# Shaping a minibinder for a cupin barrel protein

The surface this binder covers is a patch of mostly hydrophobic strands, bordered by loops that expose backbone groups and polar side chains. It belongs to a Cupin 2 conserved barrel domain-containing protein from the Parcubacteria group. All structures and binding outcomes here are computed, not measured.

Target: MSNLSLCVYIPKKVTDDTLAVSPMQGKRLLEPFKSASGSSAIYVLEDCEVDNEFEVHRHEADLWICLEGEVEFEVEGELIDPWTKKNADGSENTLELKAKQGAARGTKKYTLHRGDILLIPAGQPHTHRTLTSARLYIIKIPQSEVPLSDVPGLK

Starting binder, with two helices facing the target: MTTDEFIAQLIQVQLQARRELRRLRRRKARLDPGDPREVARLERDLRRNREQVVANARQVIARYN

Predicted starting complex, target first:
């Protein structure tokens, strides 16, 4: 039995079908893309009229590609009063930090339109918001953990 | 290159990053914490891994354009 990861195959029709889905208010990962991507941690996200909390991922980079619409990202800077996420068993997940909307200082803003690409390395604060709608690829690329002491805004 | 080819190359970056991280985690698990030179070498390699993953992704992005 092989210890190798399996290949992932995502034919163009899967992406085409995914983007043909009618928009819906809120935030969702679109099908059939989500099912087709399996364990590869690549998704198509739809955000319609959403203003997200800030996040930090200490263990992975996010690569965002705008497919449709437009979306404003806020990145970098430092979080104000962040908290760690909880695992299902109630223990802290120190690899994942969050803060309330607007709870960051010294951030940079980028508005992504179709074809624009934003790479957010592990440890960087980030959020995004949409006034109308956007659809984006998200590719999560694992990195060795950024030390907690290097995350901006932590004591 | 096409968008489909770009995504395929990013998946390869993702898979390579997963393999390298697994290798570093196994090395960390075997580490003698009382050997300061090996501790320092592993910390440098972890930092280099973080930098290299970003560099690999940037190269794929540059080829897309």
């Amino acid at each position: 039995m092989s210890n190798l990861s399996l290949c992932v195959y995502i034919p163009k029709k899967v992406t085409d079908d995914t983007l043909a889905v009618s928009p819906m208010q809120g935030k969702r990962l679109l099908e059939p893309f989500k099912s087709a991507s399996g364990s590869s941690a690549i998704y198509v996200l739809e955000d319609c009229e959403v203003d997200n909390e800030f996040e930090v991922h200490r263990h992975e980079a996010d690569l965002w590609i705008c497919l449709e619409g437009e979306v404003e990202f806020e990145v970098e800077g430092e979080l104000i009063d962040p908290w760690t996420k909880k695992n299902a068993d109630g223990s802290e997940n120190t690899l994942e930090l969050k803060a309330k909307q607007g709870a960051a200082r010294g951030t940079k803003k980028y508005t992504l339109h179709r074809g624009d690409i934003l790479l957010i390395p592990a440890g960087q604060p980030h959020t995004h918001r949409t006034l109308t709608s956007a659809r984006l690829y998200i590719i999560k690329i694992p990195q060795s953990e950024v030390p907690l002491s290097d995350v901006p805004g932590l004591k | 290159m096409t968008t489909d080819e770009f995504i395929a190359q990013l998946i390869q970056v993702q898979l390579q990053a997963r393999r390298e991280l697994r290798r570093l985690r196994r090395r960390k698990a075997r580490l003698d914490p009382g050997d300061p030179r090996e501790v320092a070498r592993l910390e440098r390699d972890l930092r280099r891994n973080r930098e290299q993953v970003v560099a690999n992704a940037r190269q794929v992005i540059a080829r897309y354009n």

Each variant is made from, and compared with, the best design so far, the incumbent. Mutations are always in the binder, and the residues they touch are the target's.

## Variant 1

Q: Phe6 in helix 1 packs against Ile65 and Ile117, while Arg50 in helix 2 lies along the Gln143–Val146 loop, hydrogen-bonding to Glu145's backbone. What do Phe6Tyr and Arg50His do?

A: Predicted affinity is much lower, with no reliable binding pose. Tyrosine may bury a hydroxyl among hydrophobic groups, and histidine may lack arginine's reach.

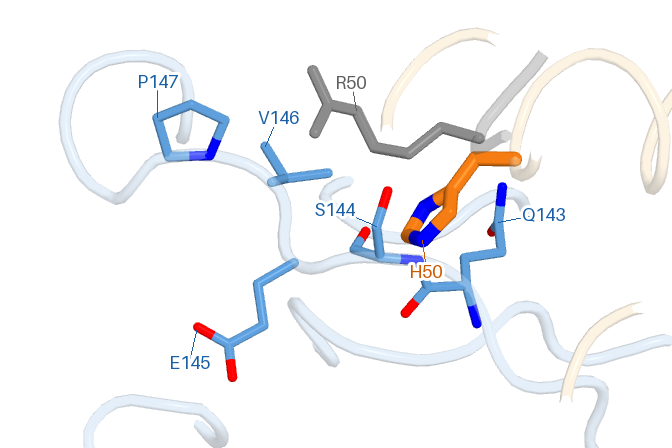
Arg50His overlaid on the incumbent's pose near Gln143–Pro147, with the old side chain gray, the new one orange and target residues blue. Throughout, dashed lines are the polar contacts of just the one model drawn; the text counts only contacts that most of the models share.

## Variant 2

Q: In helix 2, Leu46 touches Ser144, Arg50 follows that loop, and Val54 rests on Pro121. How do Leu46Tyr, Arg50Val and Val54Glu fare?

A: They give far lower predicted affinity and no trustworthy pose. Valine cannot make arginine's side-chain hydrogen bond, and glutamate probably suits the nonpolar proline poorly.

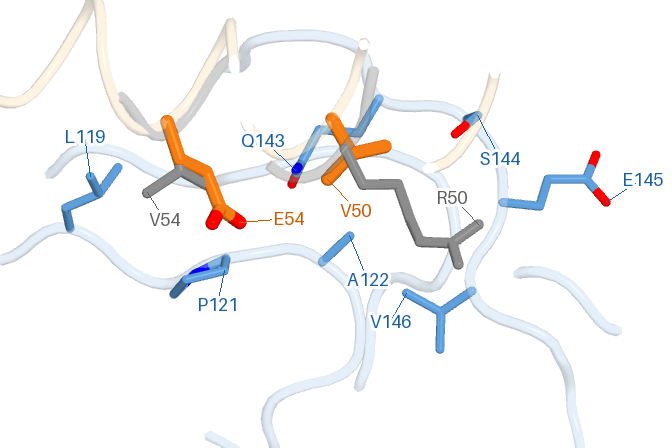
Arg50Val and Val54Glu overlaid on the incumbent's pose near Pro121 and Gln143–Val146.

## Variant 3

Q: On helix 1, Asp4 touches Lys12, Leu15 grazes Ser5, and Glu20 has no steady partner. What about Asp4Glu, Leu15Gln and Glu20Ser?

A: Predicted affinity is higher, making this the incumbent. Glu4 keeps Lys12 and Ser20 stays free, while Gln15 packs against Ser5 and hydrogen-bonds to Leu6's backbone. That bond may help, though no mutation is tested alone.

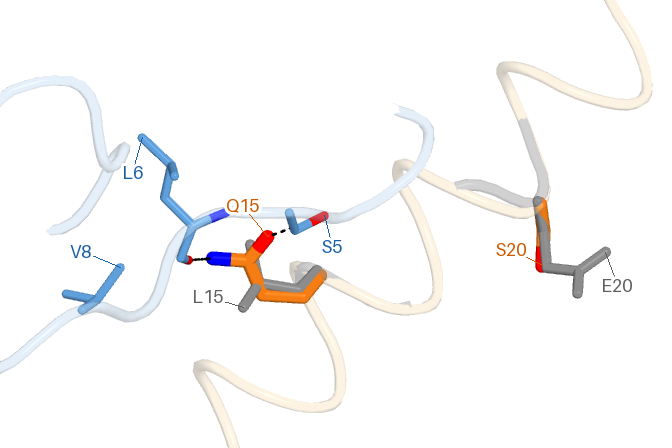
Leu15Gln and Glu20Ser, with the target's Ser5, Leu6 and Val8.

## Variant 4

Q: Glu4 touches Lys12, and Gln15 engages Ser5 and Leu6. What follows from Glu4Pro and Gln15Ile?

A: The variant has lower predicted affinity. Neither new residue holds a contact, although the binder's Gln14 gains one with Ile141. Losing a charge near lysine and a hydrogen-bonding amide could both matter.

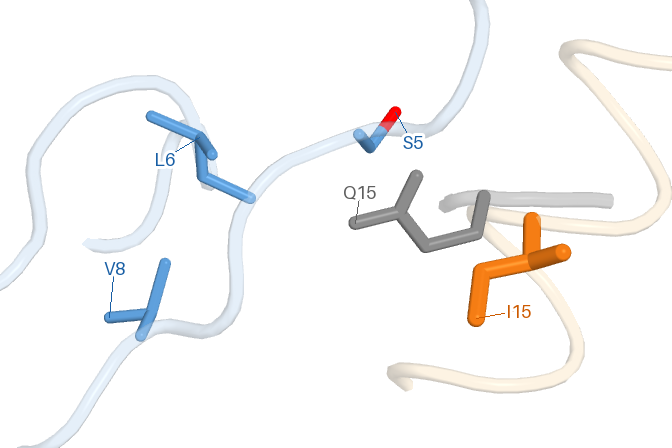
Gln15Ile near the target's Ser5, Leu6 and Val8.

## Variant 5

Q: Thr3 brushes Tyr137, Glu4 touches Lys12, and Gln14, midway along helix 1, hydrogen-bonds to the backbone of Ala41 and Lys140. Where do Thr3Lys, Glu4Gln and Gln14Asn lead?

A: To much lower predicted affinity, without a dependable pose. Asparagine, one carbon shorter, may miss the backbone, and the other two mutations make the region facing Lys12 more positive.

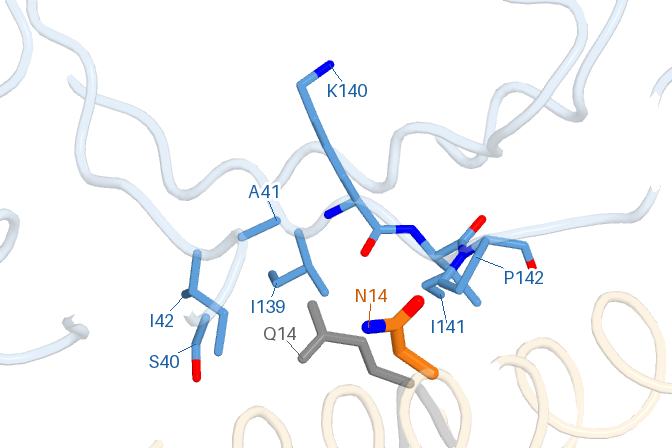
Gln14Asn overlaid on the incumbent's pose near Ser40–Ile42 and Ile139–Pro142.

## Variant 6

Q: Leu46 touches Ser144, and Ala57, further along helix 2, sits against Leu119. What happens with Leu46His and Ala57Trp?

A: Predicted affinity falls much lower, and no convincing pose emerges. Tryptophan plausibly overfills a space that fits a methyl group, though histidine may contribute.

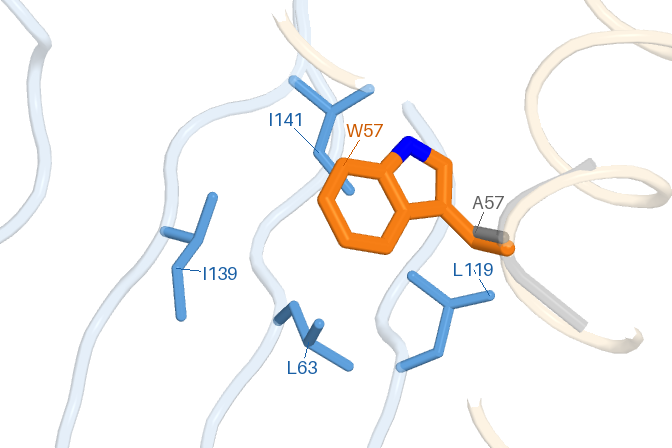
Ala57Trp with the target's Leu63, Leu119, Ile139 and Ile141.

## Variant 7

Q: Leu46 packs against Ser144 and bonds to it through its own backbone, while the terminal Asn65 has no lasting contact. What do Leu46Arg and Asn65Gln bring?

A: Higher predicted affinity, and a new incumbent. Arg46 still touches Ser144 and now hydrogen-bonds to Glu145's backbone, while Gln65 reaches Ile117. A long, positive side chain probably suits this acidic spot, but either mutation could be responsible.

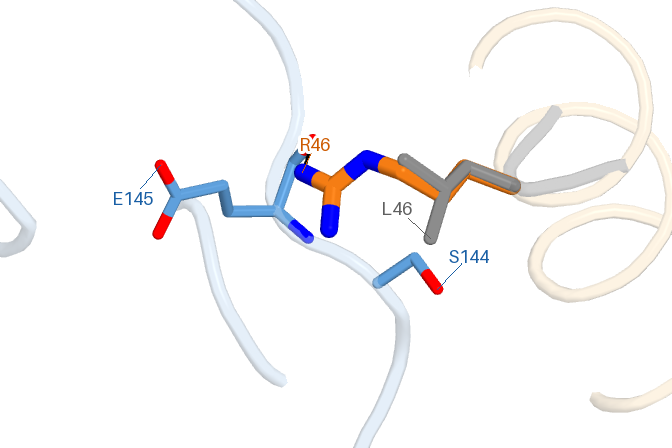
Leu46Arg beside the target's Ser144 and Glu145.

## Variant 8

Q: In helix 1, Ile11 packs against Val8 and Ile42, and Gln15 bonds to Leu6's backbone. How do Ile11Tyr and Gln15Lys compare?

A: Predicted affinity is far lower. Tyr11 keeps Val8 but trades Ile42 for Ser40, and Lys15 finds no stable partner. The likely cost is lost hydrophobic packing plus a lost hydrogen bond.

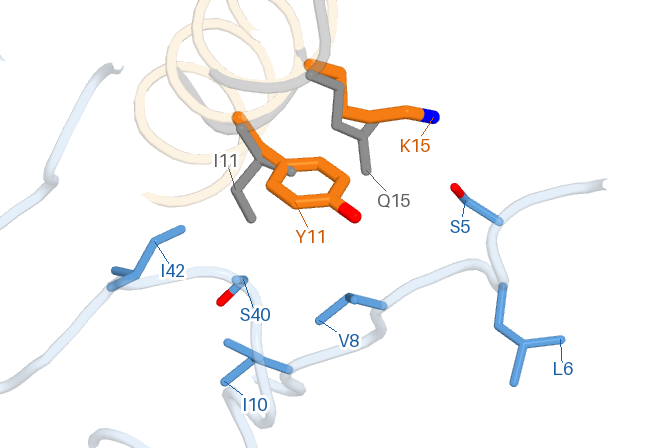
Ile11Tyr and Gln15Lys near the target's Ser5, Leu6, Val8, Ser40 and Ile42.

## Variant 9

Q: Glu4 touches Lys12, Leu10 rests on Leu63 and Ile139, and Gln14 bonds to the backbone of Ser40, Ala41 and Lys140. What comes of Glu4Ile, Leu10Met and Gln14Asp?

A: Much lower predicted affinity results. Met10 keeps both partners, but Ile4 loses Lys12 and Asp14 only skims Lys140–Pro142. Packing shifts elsewhere, with the binder's Ile11 and Val53 losing contacts while Phe6 and Ala57 gain some. Aspartate is short and cannot donate hydrogen bonds to backbone carbonyls, which may explain the loss.

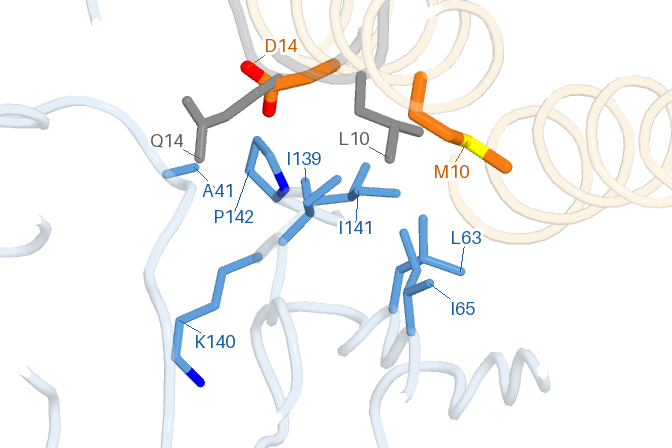
Gln14Asp and Leu10Met with the target's Ala41, Leu63 and Ile139–Pro142.

## Variant 10

Q: Arg18 bonds to Ser40's backbone and touches Pro142, Asn49 bonds to Ser144, and Val53 packs against Ile141 and Gln143. What is the effect of Arg18Val, Asn49Tyr and Val53Phe?

A: Predicted affinity drops far lower, leaving no reliable pose. Two new rings on helix 2 may crowd the target's loop.

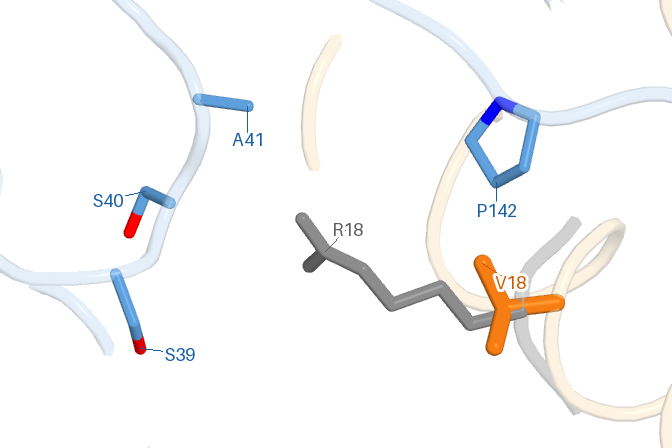
Arg18Val overlaid on the incumbent's pose near Ser39–Ala41 and Pro142.

## Variant 11

Q: Thr3, at the start of helix 1, hardly reaches Tyr137, while Arg18 engages Ser40 and Pro142. What do Thr3Phe and Arg18Lys do?

A: This pair has higher predicted affinity and becomes the incumbent. Phe3 packs against Ile65, Leu67 and Tyr137, and the binder's Ala57 registers contact with Leu119. Lys18 keeps Pro142 but loses the Ser40 bond, so the ring's hydrophobic coverage is the likelier benefit.

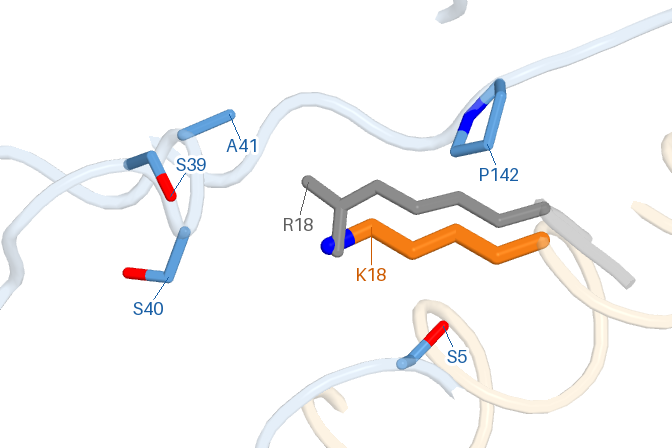
Arg18Lys near the target's Ser39–Ala41 and Pro142.

## Variant 12

Q: Arg22 in helix 1 hydrogen-bonds to Ser5, and Arg46 now also forms a salt bridge with Glu145. How do Arg22Ala and Arg46Lys fare?

A: Predicted affinity is essentially unchanged, and the incumbent stays. Ala22 loses Ser5, while Lys46 drops the bond to Glu145's backbone but retains the salt bridge and Ser144 contact. Both lost bonds appear dispensable.

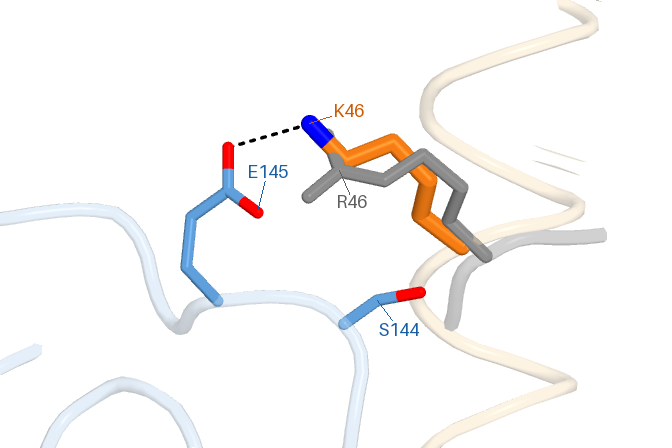
Arg46Lys beside the target's Ser144 and Glu145.

## Variant 13

Q: Phe3 covers Ile65, Leu67 and Tyr137, and Arg50 lines the Gln143–Val146 loop. What about Phe3Gln and Arg50Trp?

A: The variant has much lower predicted affinity and no credible pose. Glutamine probably covers the hydrophobic patch poorly, and rigid tryptophan may not follow the loop.

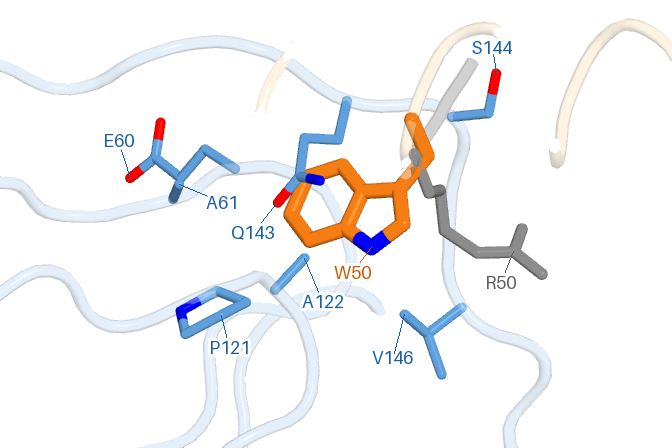
Arg50Trp overlaid on the incumbent's pose near Pro121, Gln143, Ser144 and Val146.

## Variant 14

Q: Asn49 bonds to Ser144's side chain and backbone, and its neighbour Arg50 to Glu145's backbone. What follows from Asn49His and Arg50Met?

A: Predicted affinity is much lower. His49 touches Gln143 but keeps only the bond to Ser144's backbone. Met50 retains Gln143 and Val146 yet loses Ser144 and Glu145. The binder's Arg46 gives up its salt bridge while gaining a bond to Ser144. This loop seems to need a polar network that packing cannot replace.

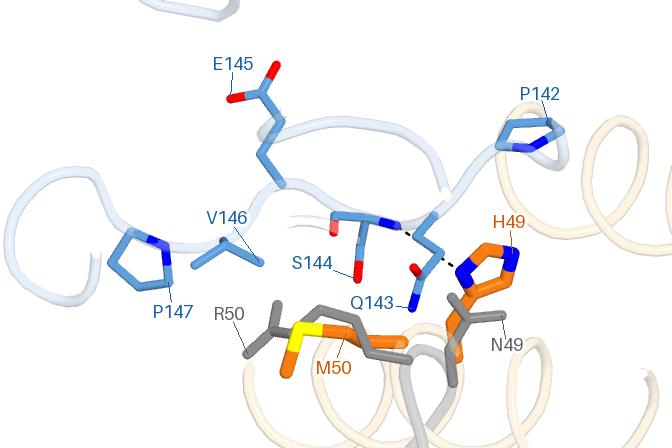
Arg50Met and Asn49His along the target's Pro142–Pro147.

## Variant 15

Q: Gln14 bonds to the backbone of Ser40 and Lys140, and Lys18 lies against Pro142. Where do Gln14Tyr and Lys18Met lead?

A: To far lower predicted affinity. Met18 preserves the Pro142 contact, while Tyr14 packs against Ala41, Lys140 and Pro142 without hydrogen bonds. As with asparagine and aspartate, the missing piece may be an amide at the right distance.

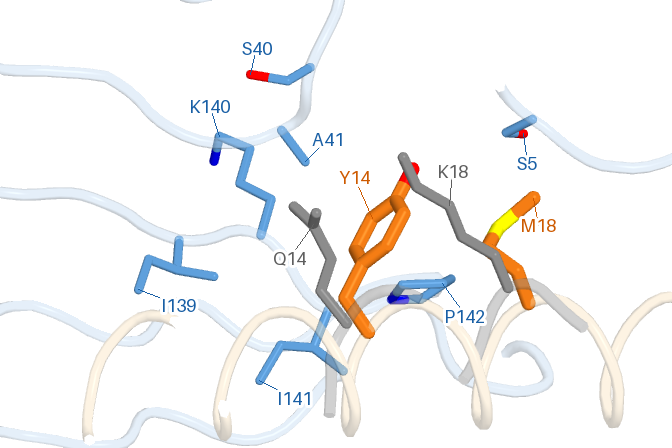
Gln14Tyr and Lys18Met near the target's Ser40, Ala41 and Lys140–Pro142.

## Variant 16

Q: Along helix 1, Gln15 now only grazes Ser5 and Val8, Ala17 sits against Pro142, and Leu21 touches Ser144. What happens with Gln15Arg, Ala17Asn and Leu21Phe?

A: Predicted affinity ends up much lower, with no settled pose. All three side chains grow, so crowding is plausible, but no contacts are available to confirm it.

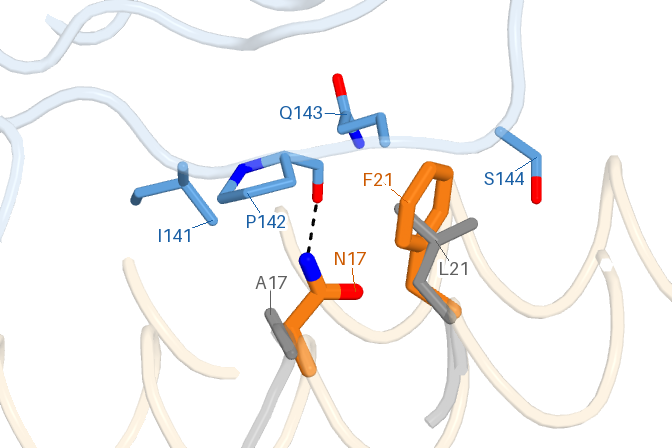
Leu21Phe and Ala17Asn overlaid on the incumbent's pose near Ile141–Ser144.

## The resulting design

Variant 11 is the best overall, with a confidently modelled interface and much higher predicted affinity than the start. It carries Thr3Phe, Asp4Glu, Leu15Gln, Arg18Lys, Glu20Ser, Leu46Arg and Asn65Gln.

Final binder: MTFEEFIAQLIQVQQQAKRSLRRLRRRKARLDPGDPREVARLERDRRRNREQVVANARQVIARYQ

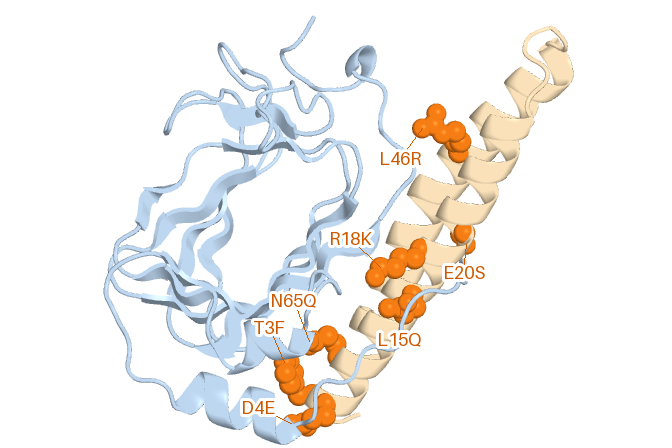
The final complex, target pale blue and binder pale orange, with side chains that differ from the start as orange spheres.

## What this target wants

Over the target's strands, the predictions favor hydrophobic binder side chains: Phe3 and Phe6 around Ile65, Leu10 on Leu63 and Ile139, Ile11 on Ile42, Val53 on Ile141, and Ile61 and Tyr64 on Ile117. Alanine suits binder positions 17 and 57, facing Pro142 and Leu119.

At the edges, they favor polar groups with the right reach: the binder's Gln14 for the backbone of Ser40 and Lys140, Asn49 for Ser144, Arg50 for the Gln143–Val146 loop, and arginine or lysine at 46 for Glu145. An acid at 4 and glutamine at 15 are also preferred, less certainly.

The predictions disfavor replacing the binder's Gln14, Asn49 or Arg50, adding bulk where the helices lie close to the target, and placing polar groups on its hydrophobic patch. Since every variant combines mutations, each single-position preference remains an inference.